Researcher: The target is a pentatricopeptide repeat-containing protein from Mesangiospermae: MRLQGRKPDAGLFGKLIVGLCDAGRAVEAANYLDEMVLAGIEPNRVTWSLHARINNSVLTALCAKGELDRAFRMYQSTRTRSISTEPATFHLLVESFSKTNNIEKAAHVMLDMLAERCIPEQETWDVVISGYWSKKKVRQEAEETWNQLAVS

The starting design is a 94-residue minibinder: SKIIKDKKLLNEFLDIAEKSFLKLIKKYDDEEIIDYIKEFISILKKDNPDIKKKIKELIKKIKKKYDKNPDKRKAYDKLFAFIKALILILYINK

Here is the predicted structure of the unmutated complex.
Amino acid sequence: MRLQGRKPDAGLFGKLIVGLCDAGRAVEAANYLDEMVLAGIEPNRVTWSLHARINNSVLTALCAKGELDRAFRMYQSTRTRSISTEPATFHLLVESFSKTNNIEKAAHVMLDMLAERCIPEQETWDVVISGYWSKKKVRQEAEETWNQLAVS
Amino acid sequence: SKIIKDKKLLNEFLDIAEKSFLKLIKKYDDEEIIDYIKEFISILKKDNPDIKKKIKELIKKIKKKYDKNPDKRKAYDKLFAFIKALILILYINK
């Protein structure tokens, strides 16, 4: 897409970005989403749903390609910009972080799910619990975590 | 120490978490561990001023059983993993 000498809108970016996600070209889609943000193209009353679709498509594509560090940074940006995260995207992020032993990131996303009244399904819980089972000294860590919380 | 204030939402979240763990622990066929899960979930659902004390007492009780039953340590490790997951999610400071 050429941006020189023209002011692209969210519709033009959306068509390109979603198409790249559908083609499995997650990194290119994420690069164009970064360009959209840098160009100052922000959601408004009319375009909120389009921005949500664009961001959730990129997050989904990044997770599918295993680009999880970038997915988390993009997720944080999406939250900072107050763009809604779809239930399916929440579940995918939790599963992706749990399967790669990023338990703290998975917990962070699950807390965000609760804040939006999005209840994890049983299959999502299955993956989260399995991720915690892979950590050594889990029994000791549970007691230490509670002791830390009790002090506060 | 942040606690989820929407009691209905918390109970729904805990019910699904309990179902998931019971499914995953089923292969161990251990009624004592099932009882501990139910006790832990009950403590979280009541959300009263002594919740921290009750969780600490439960963890100590489970730890004593863990120490006495080396042949069940795999199942107890999974129980502690569940407890840690819920504590981390519900009480993590931001």
């Amino acid at each position: 897409m050429r941006l020189q000498g023209r002011k692209p809108d969210a519709g033009l970016f959306g068509k390109l970005i979603v198409g790249l996600c559908d083609a499995g070209r997650a990194v290119e889609a994420a690069n164009y989403l970064d360009e959209m943000v840098l160009a100052g193209i922000e959601p408004n009353r009319v375009t909120w749903s389009l921005h949500a679709r664009i961001n959730n498509s990129v997050l989904t594509a990044l997770c599918a390609k295993g680009e999880l560090d970038r997915a988390f940074r993009m997720y944080q940006s999406t939250r900072t910009r107050s763009i809604s995260t779809e239930p399916a995207t929440f579940h995918l992020l939790v599963e992706s972080f749990s399967k790669t032993n990023n338990i703290e990131k998975a917990a962070h996303v699950m807390l965000d799910m609760l804040a939006e009244r999005c209840i994890p399904e049983q299959e999502t819980w299955d993956v989260v619990i399995s991720g915690y089972w892979s950590k050594k000294k889990v029994r000791q860590e549970a007691e230490e975590t509670w002791n830390q919380l009790a002090v506060s | 120490s942040k606690i989820i204030k929407d009691k209905k939402l918390l109970n729904e979240f805990l019910d699904i978490a309990e179902k998931s763990f019971l499914k995953l622990i089923k292969k161990y066929d251990d009624e004592e561990i099932i009882d501990y899960i139910k006790e832990f979930i009950s403590i979280l659902k009541k959300d009263n001023p002594d919740i921290k004390k009750k969780i600490k007492e439960l963890i100590k009780k489970i730890k004593k059983k863990y120490d006495k039953n080396p042949d069940k340590r795999k199942a107890y490790d999974k129980l502690f993993a569940f407890i840690k997951a819920l504590i981390l999610i519900l009480y993590i400071n931001k």

Where do they meet?

Modeller: Binder helices 1 and 4 cover a largely hydrophobic target surface including M110, W125, I129, Y132 and W133, while helix 3 lies near R139 and W146. Every residue we name above 100 is the target's; the others are the binder's. All structures and binding effects here are inferred by computation, not observed.

Researcher: What happens with D6V+K78R+A81V+L88A?

Modeller: Initially D6 forms a salt bridge with R117, K78 rests on W133, A81 meets Y132, W133 and V138, and L88 touches Y132. The variant underperforms the starting design in silico and is dropped. No reliable binding arrangement emerges, so contacts cannot identify the cause, though losing the salt bridge may contribute.

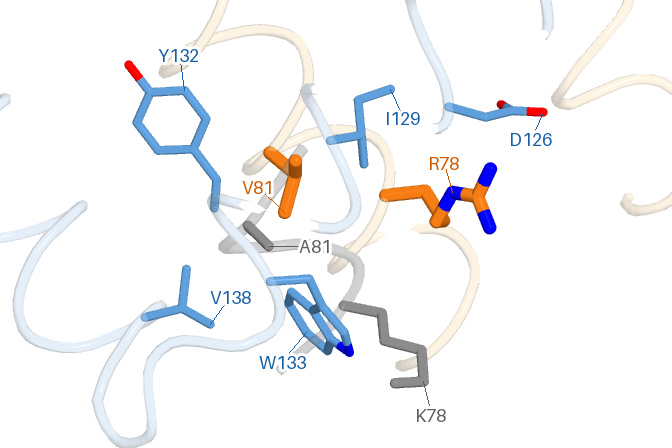
A81V and K78R near target Y132, W133 and V138, with old side chains gray, new ones orange and target residues blue. Throughout, dashed lines are the polar contacts of just the one model drawn; the discussion ignores those that don't recur across predictions.

Researcher: And A85L+I92A?

Modeller: A85, on helix 4, touches Y132, and loop residue I92 grazes L111. This pair outperforms the start in silico by a wide margin and becomes the working design. L85 reaches I103, W125, V128 and I129, A92 grazes L149, and I3 gains A115. Leucine probably fills hydrophobic space that alanine leaves empty, although the mutations are not tested separately.

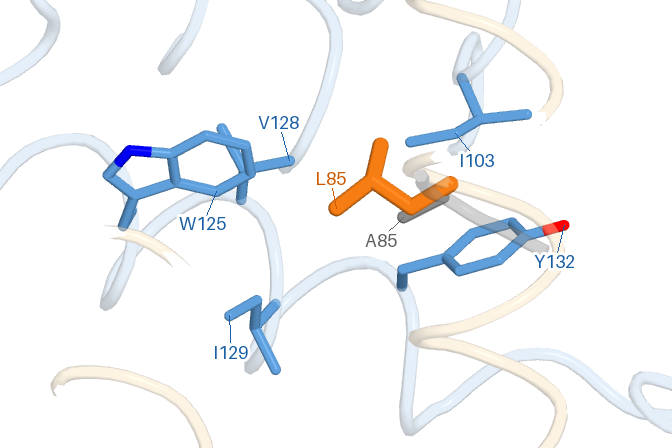
A85L among target I103, W125, V128, I129 and Y132.

Researcher: How about L9I+F21N+K56Q+K78L?

Modeller: On helix 1, L9 contacts L114, R117 and I119, and F21 covers I129 and W133. K56 skims W146, and K78 meets W133. In silico, the combination underperforms the working design. I9 retains only R117 and N21 hardly reaches I129, while Q56 and L78 change little. Reduced hydrophobic coverage by helix 1 is a likely cause.

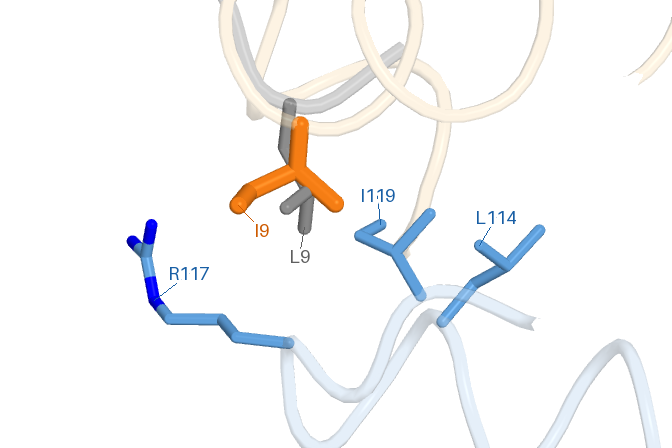
L9I beside target L114, R117 and I119.

Researcher: What does S20V+I89F do?

Modeller: S20 lies against W125 and hydrogen-bonds to D126, including its backbone. I89 nestles among A107, M110 and W125. This round underperforms heavily in silico, with no dependable placement of the binder. Valine lacks serine's hydroxyl, and phenylalanine may crowd position 89; either could be responsible.

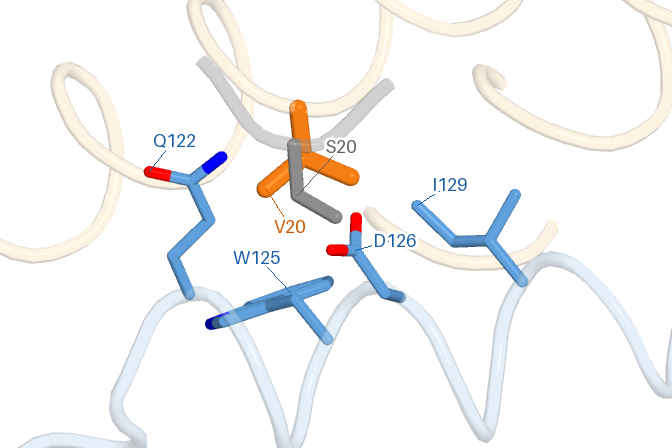
S20V near target Q122, W125, D126 and I129.

Researcher: And F80Y+Y91L, both on helix 4?

Modeller: F80 contacts V138, R139 and A142, and Y91 touches L149. The result is level in silico, so the working design stays. Y80 keeps R139 and A142, and L91 still meets L149, suggesting that this contact needs no aromatic ring.

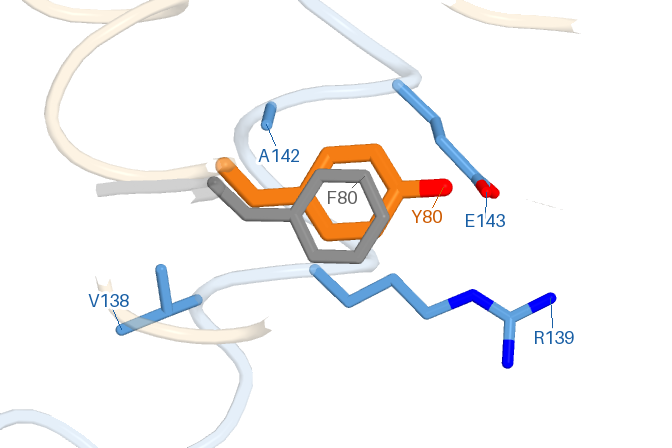
F80Y beside target V138, R139, A142 and E143.

Researcher: What about A17G+L88K?

Modeller: A17 sits against W125, and L88 now lies on I103 and A107. The pair outperforms the working design in silico, and both mutations carry forward. K88 forms a salt bridge with E104. G17 only brushes W125 and I129, while F82 gains W125 and K52 loses W146. Pairing lysine with an acid beside the hydrophobic surface plausibly helps, but glycine may also allow repacking.

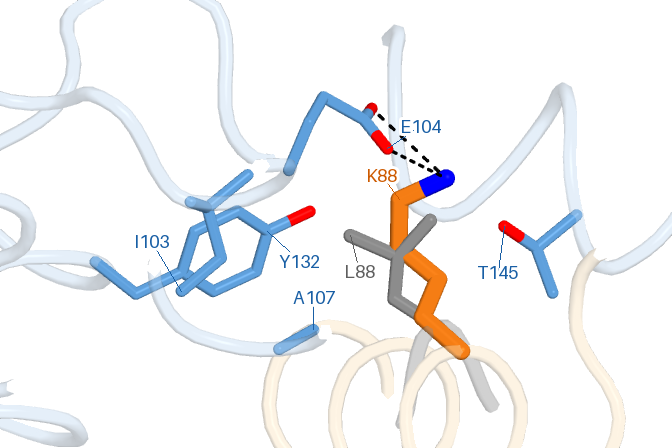
L88K near target I103, E104 and A107.

Researcher: How does I59L+K63Y+A81E+I87A fare?

Modeller: I59 touches W146 and L149, and K63 meets W146 near the similarly charged R139. A81 contacts Y132, and I87 contacts T145 and L149. The variant ties in silico and is not kept. Y63 rests on R139, E81 on W133 and A87 on W146, while L59 only skims E143. Gains, including a K94 salt bridge to D112, may offset lost packing.

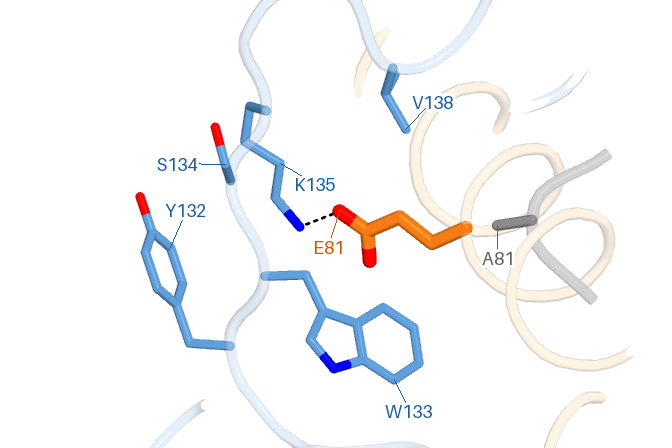
A81E near target Y132, W133, K135 and V138.

Researcher: And G17A+S20T+F21I+K63E?

Modeller: G17 brushes W125 and I129, S20 hydrogen-bonds to D126, F21 covers I129 and W133, and K63 lies by R139 and W146. This set underperforms in silico. A17 regains W125 and I21 keeps its predecessor's partners, but T20 packs without the D126 hydrogen bonds, and E63 approaches the negative E143. Lost bonding and charge repulsion are both plausible costs.

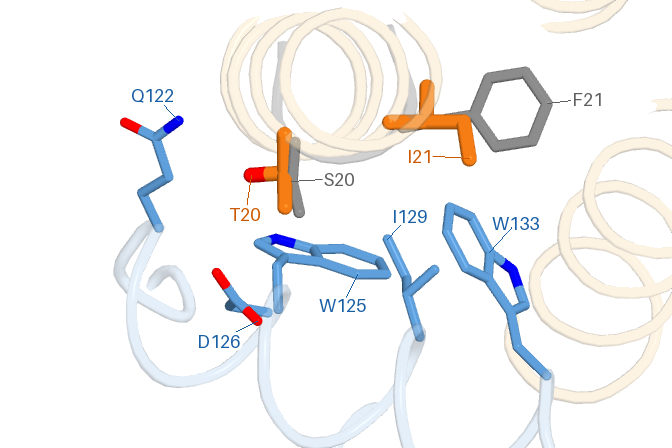
S20T and F21I beside target W125, D126, I129 and W133.

Researcher: What comes of K84V+A92I?

Modeller: K84 lies along Y132, E141 and T145, with hydrogen bonds to Y132 and E141 and a salt bridge to E141. A92 has no lasting partner. In silico it is a draw, and neither mutation is retained. V84 meets Y132, A142, T145 and W146, and I92 reaches Q148. Nonpolar packing seems able to replace lysine's polar contacts.

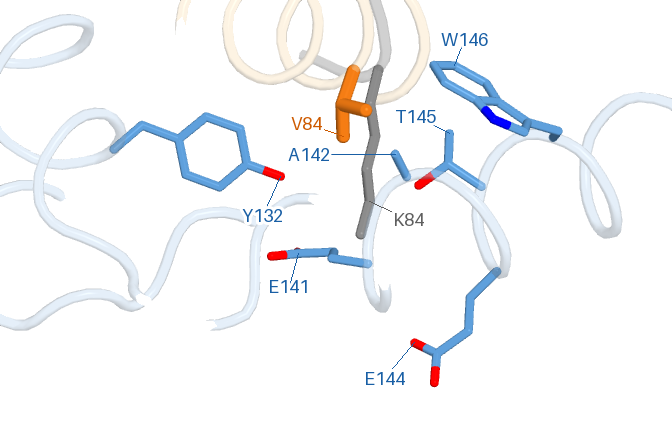
K84V among target Y132, E141, A142, T145 and W146.

Researcher: And I59L+I89V?

Modeller: I59 contacts W146 and L149, while I89 meets A107, M110, L111 and W125. The variant roughly matches the working design in silico, without replacing it. L59 loses steady contact, and V89 gives up only W125. Position 59 apparently contributes little, and 89 seems to accept a slightly smaller aliphatic side chain.

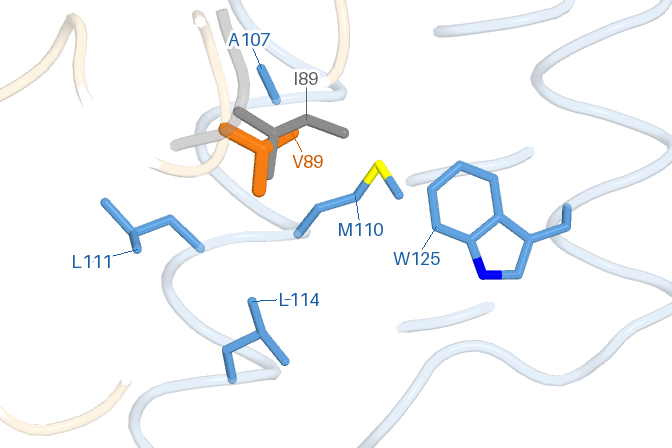
I89V among target A107, M110, L111 and W125.

Researcher: What about S20E+K84Y+L85Q+L86F?

Modeller: S20 bonds to D126, and K84 to Y132 and E141. L85 lies against I103 and V128, and L86 against W125. Together the mutations underperform by a large margin in silico. There is no trustworthy complex to inspect, but glutamate could repel D126, and glutamine would put a polar amide in hydrophobic surroundings. The added rings might also crowd the interface.

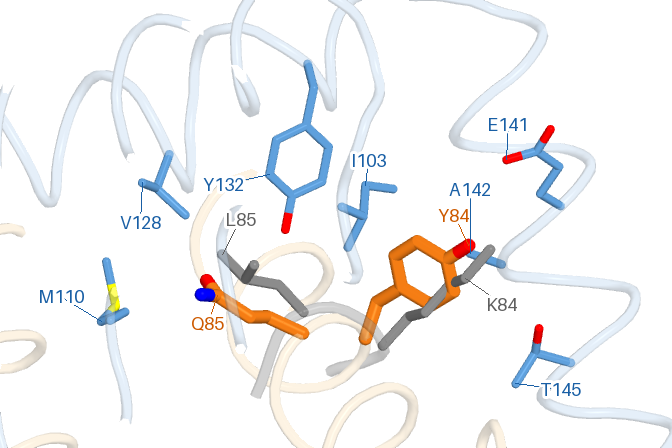
K84Y and L85Q near target I103, V128, Y132 and E141.

Researcher: How does K78Y+K84W compare?

Modeller: K78 rests on W133, and K84 has its polar links to Y132 and E141. Performance in silico is about the same, so the pair is set aside. Y78 adds V138, and W84 hydrogen-bonds to E141 while reaching E144, T145 and Q148. However, F21 and I25 lose W133, which may cancel those gains.

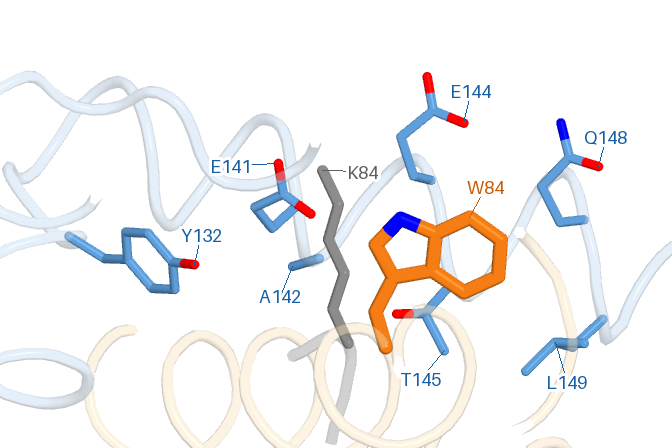
K84W beside target Y132, E141, E144, T145 and Q148.

Researcher: And F21W+I55M?

Modeller: F21 covers I129 and W133, and I55, on helix 3, touches L149. This round comes out even in silico, leaving the working design unchanged. W21 keeps the same partners, while M55 finds no consistent one. Position 21 appears to have room for a larger ring, with no evident benefit.

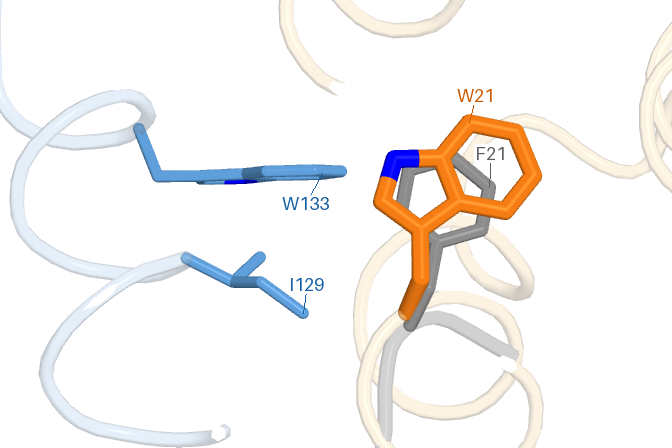
F21W against target I129 and W133.

Researcher: What happens with I16R+G17V+K78F+F80M?

Modeller: I16 contacts Q122 and W125, G17 brushes W125 and I129, K78 meets W133, and F80 now touches A142 and W146. In silico the variant underperforms severely, and its position on the target is uncertain. Extra bulk at 16 and 17 might push helix 1 off W125, though the helix 4 mutations cannot be excluded.

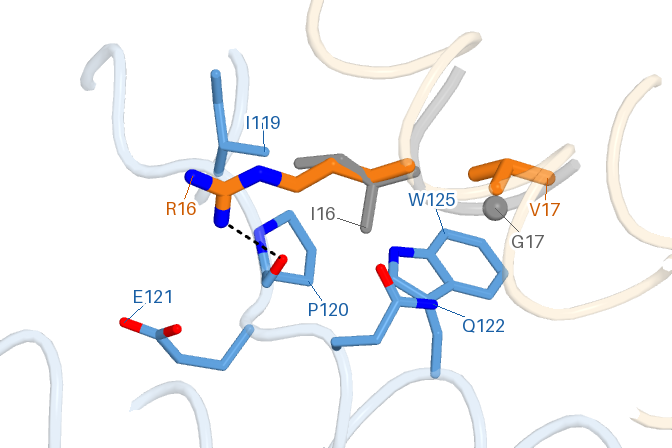
I16R and G17V near target I119, P120, E121, Q122 and W125.

Researcher: And I16S+L24M?

Modeller: I16 lies on Q122 and W125, and L24 on I129 and W133. The pair holds level in silico and is not adopted. S16 hydrogen-bonds to W125 and, through its backbone, to Q122, while M24 adds S130. S20 loses its bond to the D126 backbone, so the exchanges may balance.

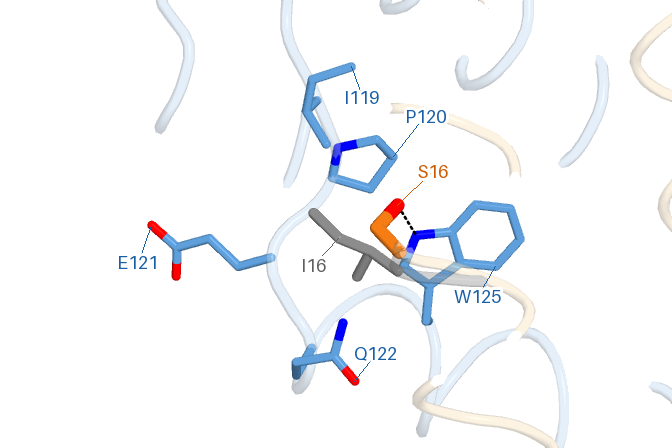
I16S beside target P120, Q122 and W125.

Researcher: What does K56R+L90F do?

Modeller: K56 touches A150, and L90 scarcely reaches L114. There is no clear change in silico, and the working design stands. R56 moves onto W146, which K63 loses, and F90 settles against L111 and L114. The contacts do not explain why this added packing brings no benefit.

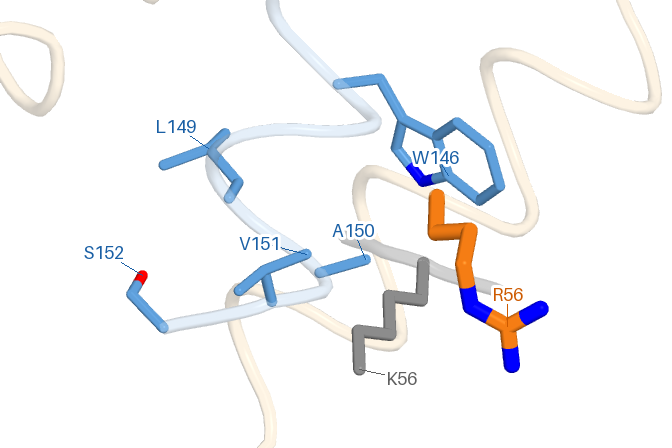
K56R near target W146, L149 and A150.

Researcher: How about I16S+K23R+K63D+K84V?

Modeller: I16 touches Q122 and W125, K23 pairs with D126, K63 meets W146 near the positive R139, and K84 bonds to Y132 and E141. This combination outperforms the working design in silico and replaces it. S16 hydrogen-bonds to Q122, W125 and the P120 backbone. R23 keeps the D126 salt bridge and bonds to Q122, D63 forms a salt bridge with R139, and V84 contacts Y132, E141 and A142. Since I16S and K84V each appear in a level round, the charge reversal at 63 or the richer network around Q122 may be the difference, but neither is isolated.

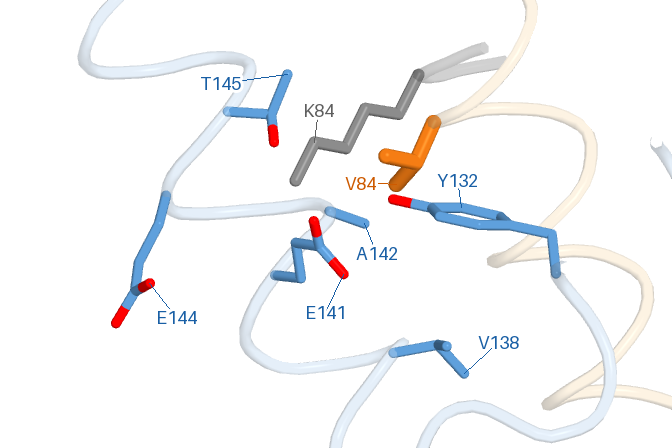
K84V among target Y132, V138, E141 and A142.

Researcher: And L24M+A81F+L86I+L90S?

Modeller: L24 contacts D126, I129 and W133, A81 meets Y132 and V138, L86 touches W125, and L90 grazes L114. The set underperforms in silico and is discarded. F81 reaches I103, V128, I129, W133 and V138, but M24 and I25 lose W133, and K52 and K56 lose W146. I86 retains W125, while S90 has no stable partner. The large ring at 81 may gain its contacts by displacing others.

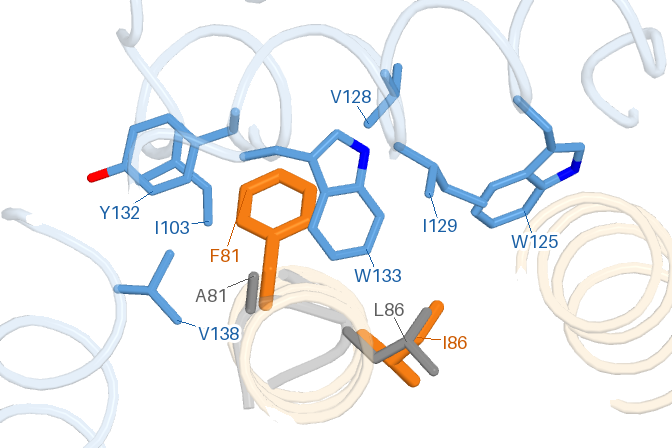
A81F and L86I near target I103, W125, V128, I129 and W133.

Researcher: Which design is best overall?

Modeller: The one carrying I16S+A17G+K23R+K63D+K84V+A85L+L88K+I92A. It far outperforms the start in silico, with a confidently predicted interface. Its sequence is: SKIIKDKKLLNEFLDSGEKSFLRLIKKYDDEEIIDYIKEFISILKKDNPDIKKKIKELIKKIDKKYDKNPDKRKAYDKLFAFIVLLIKILYANK

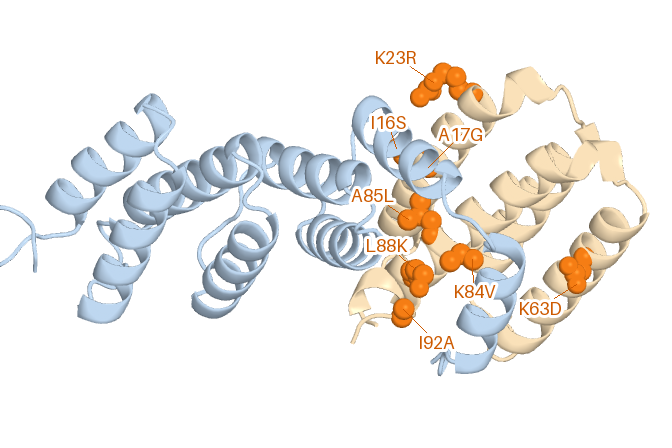
The final complex, with the target pale blue, the binder pale orange and side chains that differ from the start as orange spheres.

Researcher: What does this target want from a binder?

Modeller: The predictions favor a hydrophobic core on helices 1 and 4. That means leucine at 85 near V128, an aliphatic side chain at 89 against A107 and M110, F13 and L86 on W125, and sizeable nonpolar residues at 21 and 24 over I129 and W133.

Around that core, they favor matched polar partners: serine at 20 and arginine at 23 for D126, serine at 16 near Q122, lysine at 88 for E104, and aspartates at 6 and 63 for R117 and R139. Positions 55, 59, 84 and 91 appear more permissive.

Because the mutations come in groups, the warnings are inferences too. The predictions argue against replacing S20, putting polar amides at 21 or 85, and adding much bulk at 16, 17, 81 or 89.